The target is a TNase-like domain-containing protein from Cyanophyceae, possibly a single domain of it: MCGIDAPELDQPLGYESRDFARSLVAAAGNNIILMPIEKDRYGRTVAEVFVVLKDGQEQSLQEELLKSGLAYVYQRYISGCFNAESMKEAEAIAVSKRIGVWSGNHEKPWDYRKRKR

The starting design is a 73-residue minibinder: MRERIRRIVEAVIDQARDMEREQGEPLRVTMRYEGVDPVFFTGADSLPGLPTDYAPSPRSLARLRAAVEREFQ

A model of the two together, with the target as the first chain:
């Protein structure tokens, strides 16, 4: 997903983040929108993901994860994302409420990956 | 330009198949790109899903590719 980084499965909240994303897709009846973004600087095409609610409203999967404290904005790669401003605002909500990865001491997933090498 | 658009469509189809594997169920996917919103379905045992109400088929796949190529010319 564009511009965010979630805890690894073996980090605290890793399964919770994955299960939350699955539950949002399921609640939308498995209806999703993929909005492709141009390649990142290493040639990978990425897409922003929306779920389609039963009333037809579209809900950003990235923003919902960020707002719930189940992912981080990945500053290095967010500049190419269509919803970069909204994603930063969603993360700020989780930070201000100290929920999820902002409750207590959590290691960033990119630091965790470097340490585990 | 035409090659760039083809690669984007292929990447979206690949991402949709990855999300289907994660979800464990077929997905109804809309690709939204420059005002073109083709809809397709994925399936665990099928090619990348294309506009169809129930299950992907070779005919639905051909229709999606033609529609996307027409819109992105």
């Amino acid at each position: 997903m564009c511009g965010i980084d979630a805890p690894e499965l073996d980090q605290p909240l890793g399964y919770e983040s994955r299960d939350f994303a699955r539950s949002l897709v399921a609640a939308a009846g498995n209806n999703i929108i993929l909005m492709p973004i141009e390649k990142d600087r290493y040639g990978r095409t990425v897409a922003e993901v929306f779920v389609v609610l039963k009333d037809g409203q579209e809900q950003s999967l990235q923003e919902e994860l960020l707002k719930s404290g189940l992912a981080y904005v990945y500053q290095r790669y967010i500049s190419g994302c269509f919803n970069a401003e909204s994603m930063k605002e969603a993360e700020a909500i989780a930070v201000s409420k100290r929920i999820g990865v902002w409750s207590g001491n959590h290691e960033k997933p990119w630091d965790y990956r470097k340490r585990k090498r | 330009m035409r090659e760039r658009i083809r690669r984007i469509v292929e990447a979206v189809i690949d991402q949709a198949r990855d999300m289907e594997r994660e979800q464990g169920e077929p997905l109804r996917v809309t690709m939204r790109y420059e005002g073109v919103d083709p809809v397709f379905f994925t399936g665990a045992d099928s090619l990348p899903g294309l506009p169809t109400d129930y299950a992907p088929s070779p005919r639905s796949l051909a229709r999606l590719r033609a529609a996307v190529e027409r819109e992105f010319q």

The site centers on a target strand running from Asn31 to Pro36, flanked by Asn30 in a loop, Thr45, Val49 and Glu58 in other strands, and Arg18, Arg22 and Val25 in a helix. The binder's first strand pairs with this central strand through backbone hydrogen bonds, and its first helix lies alongside. All structures and effects on binding here are computational predictions, not measurements. Every mutation is made in the binder's current lead, initially the starting design.

The first trial combines Ala16Ile and Glu25Pro. Helical Ala16 grazes target Leu34, and Glu25, in a loop, hydrogen-bonds to target Asn30. If both mutations are made, the binder is predicted to bind far worse. No reliable pose emerges. Proline removes the hydrogen-bonding side chain and restricts the loop, while isoleucine may crowd the helix, so either could be responsible.

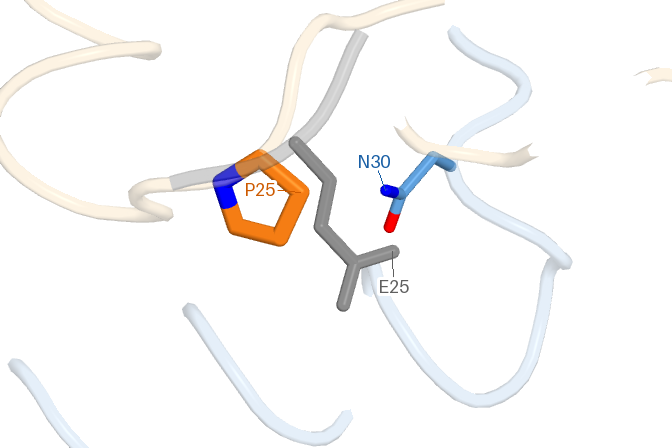
Glu25Pro beside target Asn30, with the old side chain gray, the new one orange and target residues blue. Each close-up shows one of several predicted models, with close polar atoms joined by dashes; some don't hold up in repeat predictions, and the text doesn't count them.

Trial 2 pairs Gln15Gly with Pro26Ser. Gln15 rests on target Leu34 from the helix, and Pro26 only brushes target Asn30. With these mutations, predicted affinity falls. Gly15 hardly reaches Leu34, and binder Ile8, Ala11 and Val12 lose contacts with target Pro36, Thr45 and Leu34, respectively. Glycine, which lacks a side chain and favors helices poorly, may loosen this whole face.

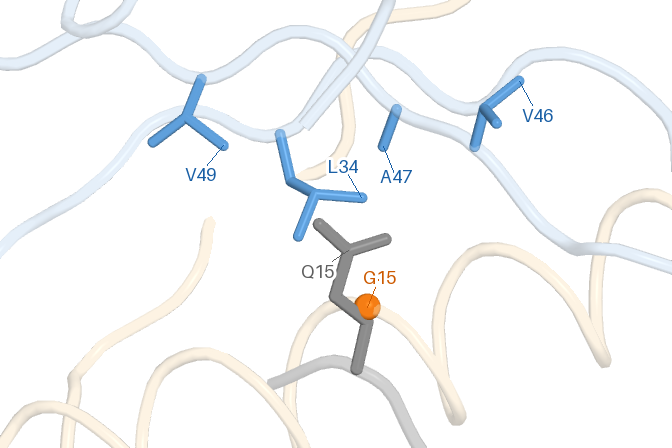
Gln15Gly with target Leu34, Val46, Ala47 and Val49.

Trial 3 makes Ala11Leu and Val12Ala in the helix, where Ala11 touches target Thr45 and Val12 sits against target Leu34 and Pro36. This variant is expected to bind less tightly than the current lead. Leu11 extends to target Lys39, but Ala12 keeps only Pro36. Shifting the bulk from one position to the other may spoil the fit against the hydrophobic strand.

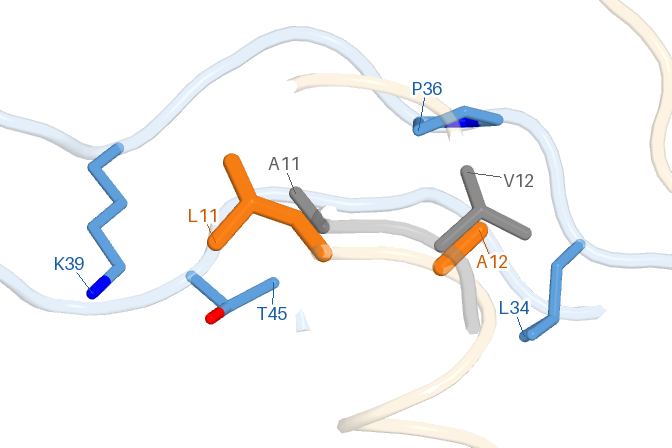
Ala11Leu and Val12Ala with target Leu34, Pro36, Lys39 and Thr45.

Trial 4 introduces Gln23Thr and Tyr33Leu. Gln23, at the helix's end, hydrogen-bonds to the backbone of target Arg22 and lies against that residue and target Val25. Tyr33, on the strand, covers target Pro36. If these changes are made, modelled binding is far worse. The complex cannot be placed with confidence. Threonine may be too short for glutamine's hydrogen bond, though its effect is not isolated.

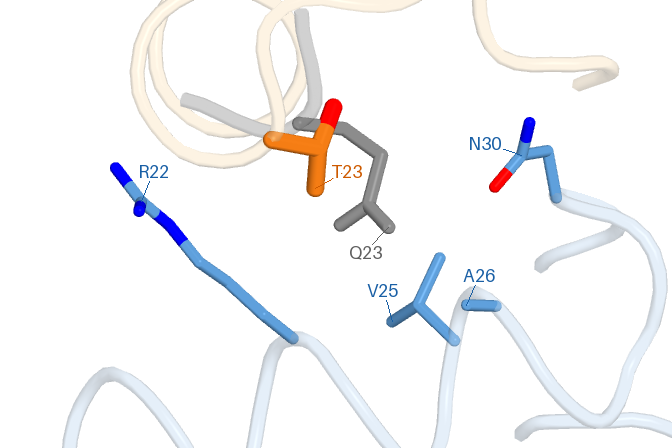
Gln23Thr with target Arg22, Val25, Ala26 and Asn30.

In trial 5, Arg7Asp accompanies Met31Tyr. Helical Arg7 sits near the like charge of target Lys39, while Met31, on the strand, skims target Leu34 and Pro36. With this pair, computed affinity drops. Asp7 forms a salt bridge with Lys39 and Tyr31 meets Pro36, but binder Ile8 loses Pro36 and Val12 loses Leu34. The large ring may displace the helix, outweighing the better charge match.

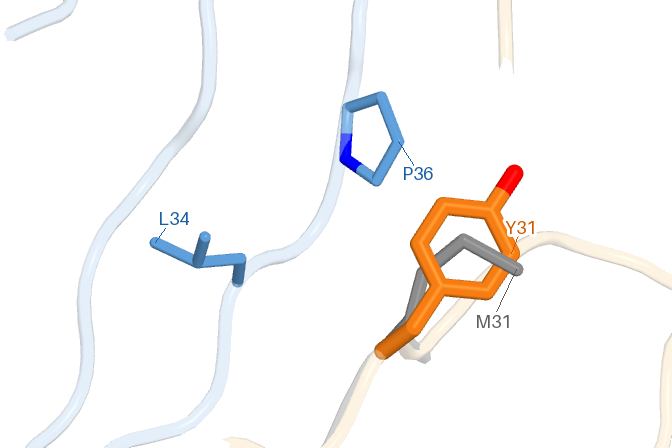
Met31Tyr with target Leu34 and Pro36.

Trial 6 tests Glu25Asp and Arg32Tyr. Glu25 supplies the hydrogen bond to target Asn30. Arg32, on the strand, lies across target Ile33 and Met35, pairs its backbone with target Leu34 and forms a salt bridge with target Glu58. The variant is predicted to bind less tightly than the current lead. The pose shifts, Asp25 scarcely reaches Asn30, and Tyr32 retains only the backbone pairing. New contacts from binder Ser60 and Leu64 apparently cannot make up for these losses.

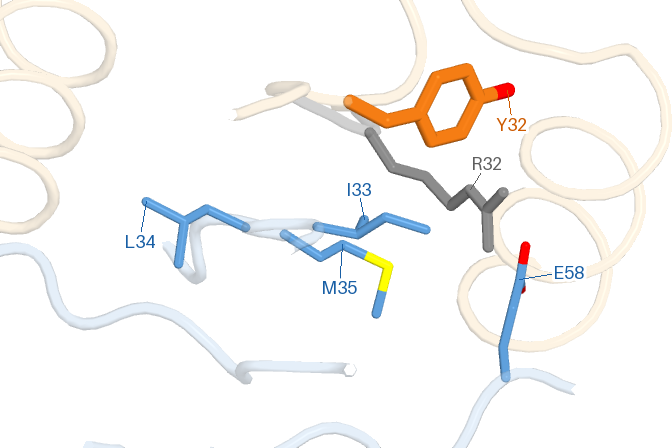
Arg32Tyr with target Ile33, Leu34, Met35 and Glu58.

Trial 7 brings Arg4Lys and Ala11Val to the helix. Arg4 has no lasting target contact, and Ala11 touches target Thr45. If both are made, the binder is expected to bind about equally well. Lys4 meets target Glu38 and Val11 adds target Pro36 and Val46, while binder Val12 loses target Leu34. Extra contacts evidently need not improve a prediction.

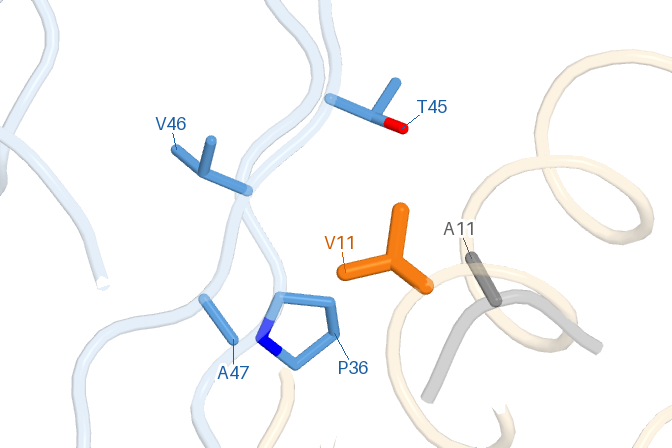
Ala11Val with target Pro36, Thr45, Val46 and Ala47.

Trial 8 joins Gln15Val to Gln23Thr, replacing the glutamine on target Leu34 and the one bonded to the backbone of target Arg22. With these mutations, predicted affinity falls steeply. No dependable pose is found. Both new residues are shorter and branched at the beta carbon, which may cost reach and helix stability together.

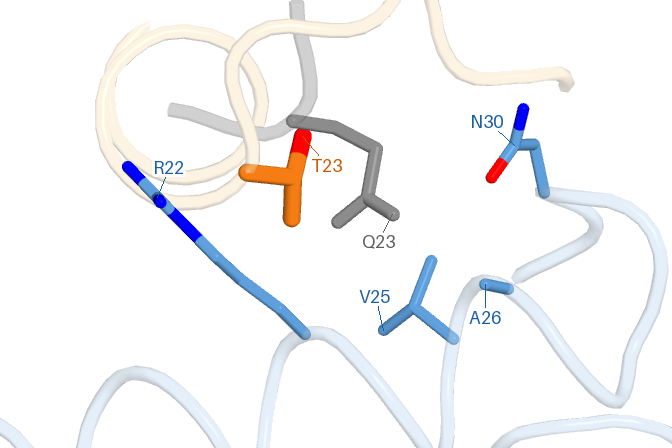
Gln23Thr with target Arg22, Val25, Ala26 and Asn30.

Trial 9 combines Glu25Asp, at the hydrogen bond to target Asn30, with Met31Gly, where methionine lightly touches target Leu34 and Pro36. This variant is computed to bind far less tightly than the current lead. Its placement is uncertain. Glycine could destabilize the pairing strand, compounding aspartate's shorter reach.

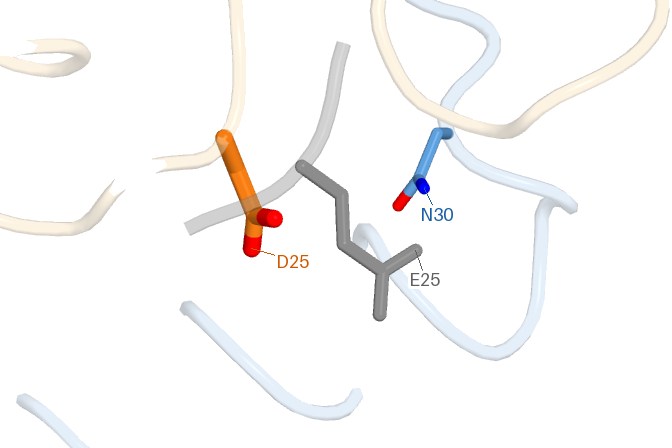
Glu25Asp near target Asn30, with the variant laid onto the earlier design's pose.

Trial 10 makes Pro38Leu in the second strand and Asp53Glu in a loop. Neither original residue holds a steady contact with the target. If these mutations are made, the binder is predicted to bind far better, and the variant becomes the current lead. The new residues also stay clear of the target, but binder Arg4 and Ile8 now touch target Glu38, and binder Arg28 hydrogen-bonds to target Asn31. The effect is presumably indirect. Replacing proline restores a backbone amide and might settle the binder's sheet, but the credit cannot be divided between the mutations.

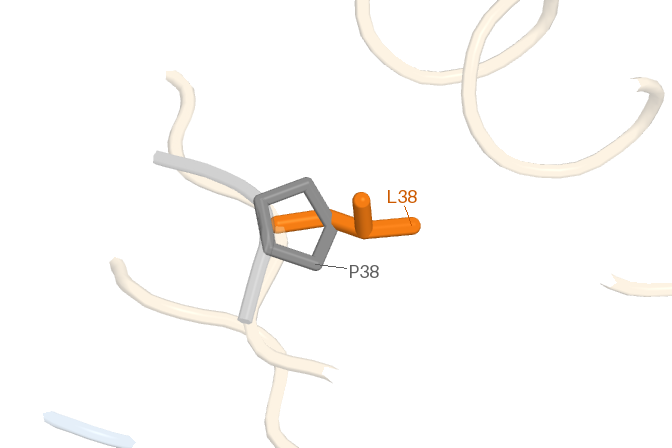
Pro38Leu, with no target residue close enough to be drawn.

Trial 11 places Arg28Trp and Val29Tyr in the first strand. Arg28 pairs its backbone with target Asn30 and Ile32 and hydrogen-bonds to target Asn31, while Val29 nestles against target Ile32 and Leu34. With both changes, modelled affinity falls sharply. No convincing pose remains, perhaps because the bulky rings obstruct the close approach that strand pairing requires.

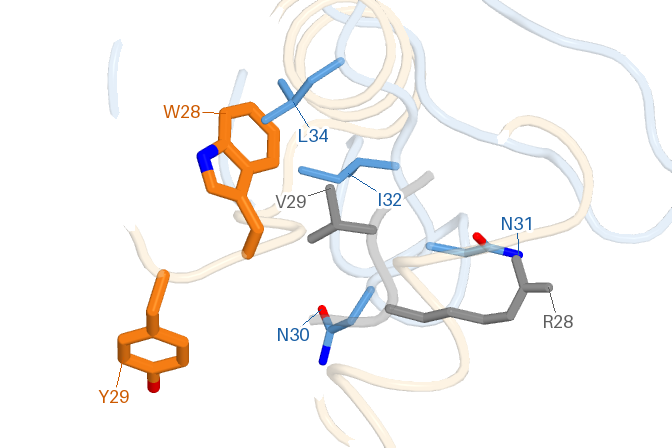
Arg28Trp and Val29Tyr with target Asn30, Asn31, Ile32 and Leu34, the variant laid onto the earlier design's pose.

Trial 12 tests Ala11Lys and Thr30Val. Ala11 touches target Thr45, and Thr30 pairs its backbone with target Ile32 and Leu34 while resting on target Ile33. The variant is expected to bind about as tightly as the current lead, which is retained. Both positions keep their contacts, although binder Arg28 loses its hydrogen bond to target Asn31. Valine's shape resembles threonine's, suggesting that the hydroxyl is dispensable.

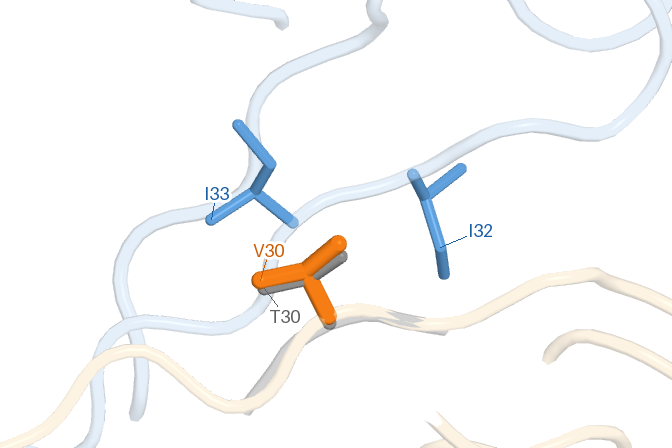
Thr30Val with target Ile32 and Ile33.

Trial 13 makes Arg28Gly and Arg32Met, replacing the strand arginines that engage target Asn31 and Glu58, respectively. If both are made, predicted binding is far worse. The model gives no trustworthy pose. Methionine cannot form the salt bridge, and glycine probably weakens the strand's other end.

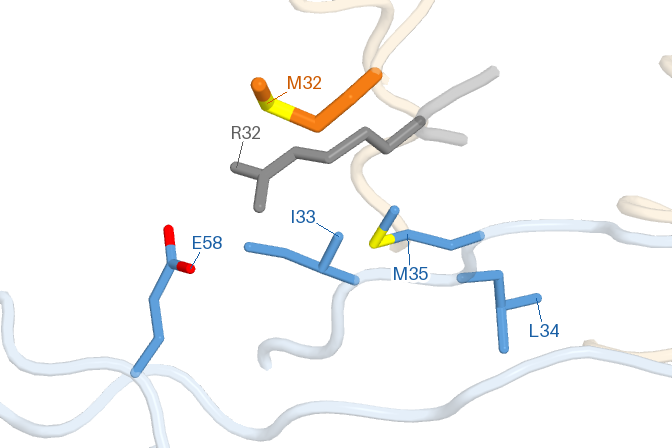
Arg32Met with target Ile33, Leu34, Met35 and Glu58.

Trial 14 changes loop residues that have no persistent target contact, through Pro48Thr and Ser57Glu. With these mutations, computed affinity stays about where it was, and the current lead stands. Neither new residue engages the target, so removing a proline away from the interface is no general recipe for improvement.

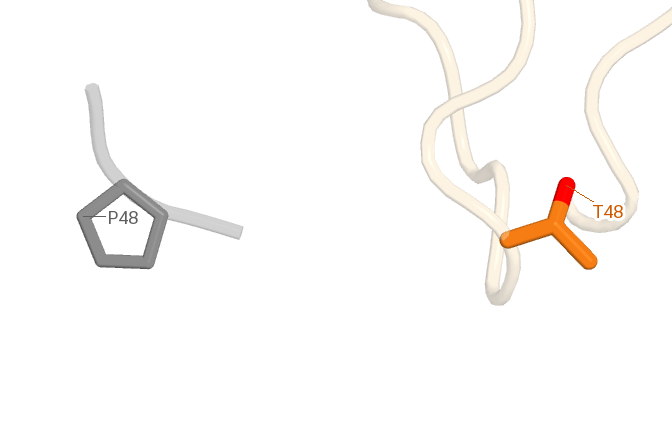
Pro48Thr, with the old binder laid onto the new pose and no target residue close enough to be drawn.

Trial 15 combines Glu25Ile and Arg32Leu, at the hydrogen bond to target Asn30 and the salt bridge to target Glu58. This variant is predicted to bind far less tightly than the current lead. Both new side chains still touch the target, but those polar interactions vanish, and binder Val12 and Gln15 leave target Leu34. Hydrophobic contact alone seems an inadequate substitute.

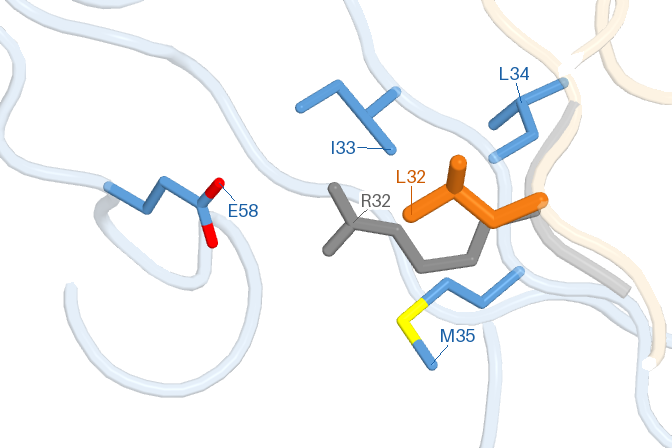
Arg32Leu with target Ile33, Leu34, Met35 and Glu58.

Trial 16 makes Met31Leu and Tyr33Phe, both at strand residues that lie against target Pro36 in the current lead. If they are made, the binder is expected to bind about equally well, so neither is carried forward. Both keep Pro36, and Phe33 also reaches target Glu38. These conservative changes probably preserve the nonpolar surface that suits a proline ring.

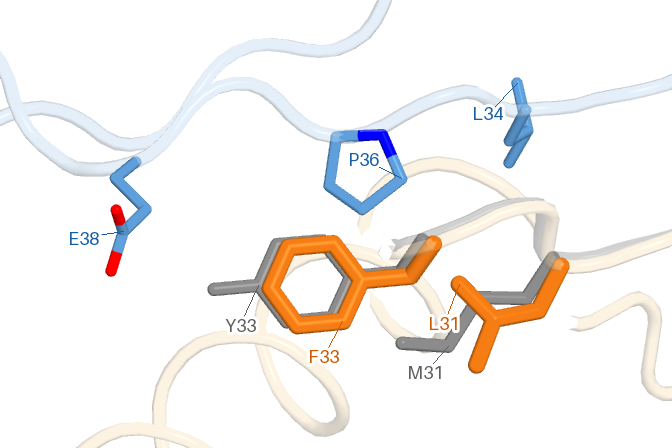
Tyr33Phe and Met31Leu with target Leu34, Pro36 and Glu38.

Trial 17 pairs Gln23Thr with Arg32Lys. Gln23 engages target Arg22 and Val25, and Arg32 spans target Ile33 and Met35 to reach Glu58. With this pair, predicted affinity falls a long way. Lys32 preserves arginine's contacts, including the salt bridge, but Thr23 keeps only Val25. Binder Val12, Met19 and Glu22 also lose packing against target Leu34, Val49 and Arg18, respectively. Gln23 may therefore anchor the helix, though lysine could share the blame.

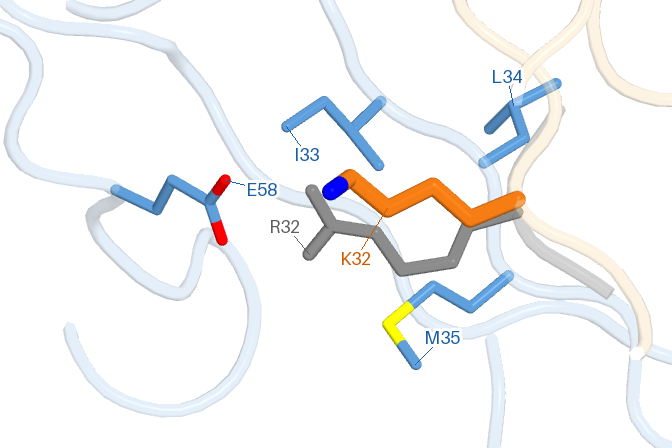
Arg32Lys with target Ile33, Leu34, Met35 and Glu58.

Trial 18 combines Met31Tyr, beside target Pro36, with Arg32Lys, at the salt bridge to target Glu58. The variant is modelled to bind far less tightly than the current lead. Local contacts survive, but binder Glu22 loses its packing and salt bridge with target Arg18. Tyrosine may again disturb the helix, or lysine may be a poorer substitute than its contacts imply.

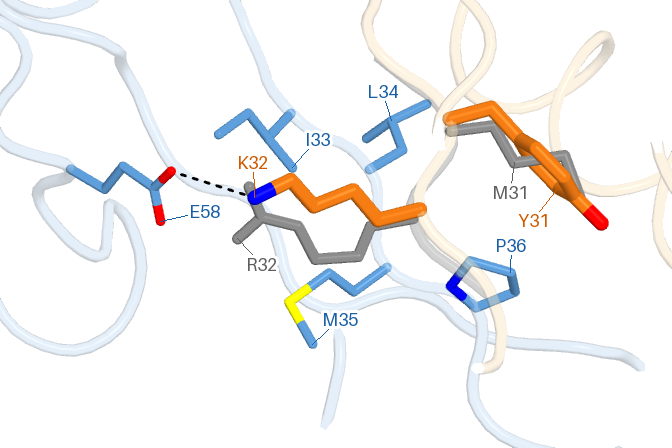
Arg32Lys and Met31Tyr with target Ile33, Leu34, Met35, Pro36 and Glu58.

Trial 19 introduces Arg4His and Tyr33Ile. Arg4 now lies against target Glu38 and forms a salt bridge with it, while Tyr33 covers target Pro36. If both mutations are made, the binder is predicted to bind better, and this variant becomes the current lead. Ile33 keeps Pro36, but His4 has no steady contact, binder Ile8 leaves Glu38 and binder Met31 leaves Pro36. The contacts do not explain the gain, although isoleucine's preference for strands might contribute.

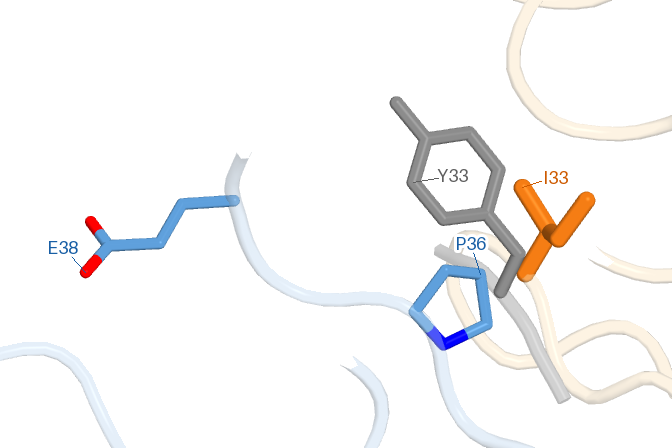
Tyr33Ile with target Pro36 and Glu38.

The best design overall carries Arg4His, Tyr33Ile, Pro38Leu and Asp53Glu. It has a confidently modelled interface and is predicted to bind far better than the starting design.

Its sequence is: MREHIRRIVEAVIDQARDMEREQGEPLRVTMRIEGVDLVFFTGADSLPGLPTEYAPSPRSLARLRAAVEREFQ

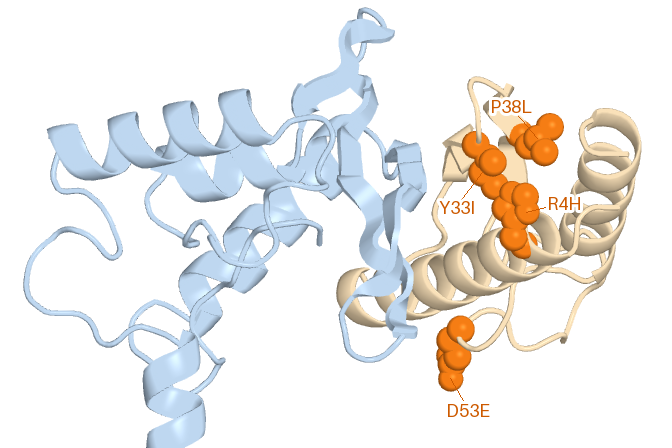
The final complex, with the target pale blue, the binder pale orange and side chains that differ from the start shown as orange spheres.

The predictions favor a binder strand whose residues 28, 30 and 32 pair with the target backbone from Asn30 to Leu34. Binder Ile8, Val12, Met19 and Val29, together with Gln15, cover the nonpolar surface of target Ile32, Leu34, Pro36 and Val49. Long polar side chains are favored around it: binder Glu22 for target Arg18 and Arg22, Gln23 for the backbone of target Arg22, Glu25 for target Asn30, Arg28 for target Asn31 and Arg32 for target Glu58.

There is latitude at binder position 11, and for threonine or valine at 30, methionine or leucine at 31, and isoleucine or an aromatic residue at 33. Leu38 and Glu53 are worth keeping together despite lying off the interface. Because mutations came in pairs, each preference is an inference, but the predictions argue against glycine in the contacting helix or strand, bulky rings at 28, 29 and 31, shortening Gln23, and replacing Glu25 or Arg32, even with a residue of the same charge.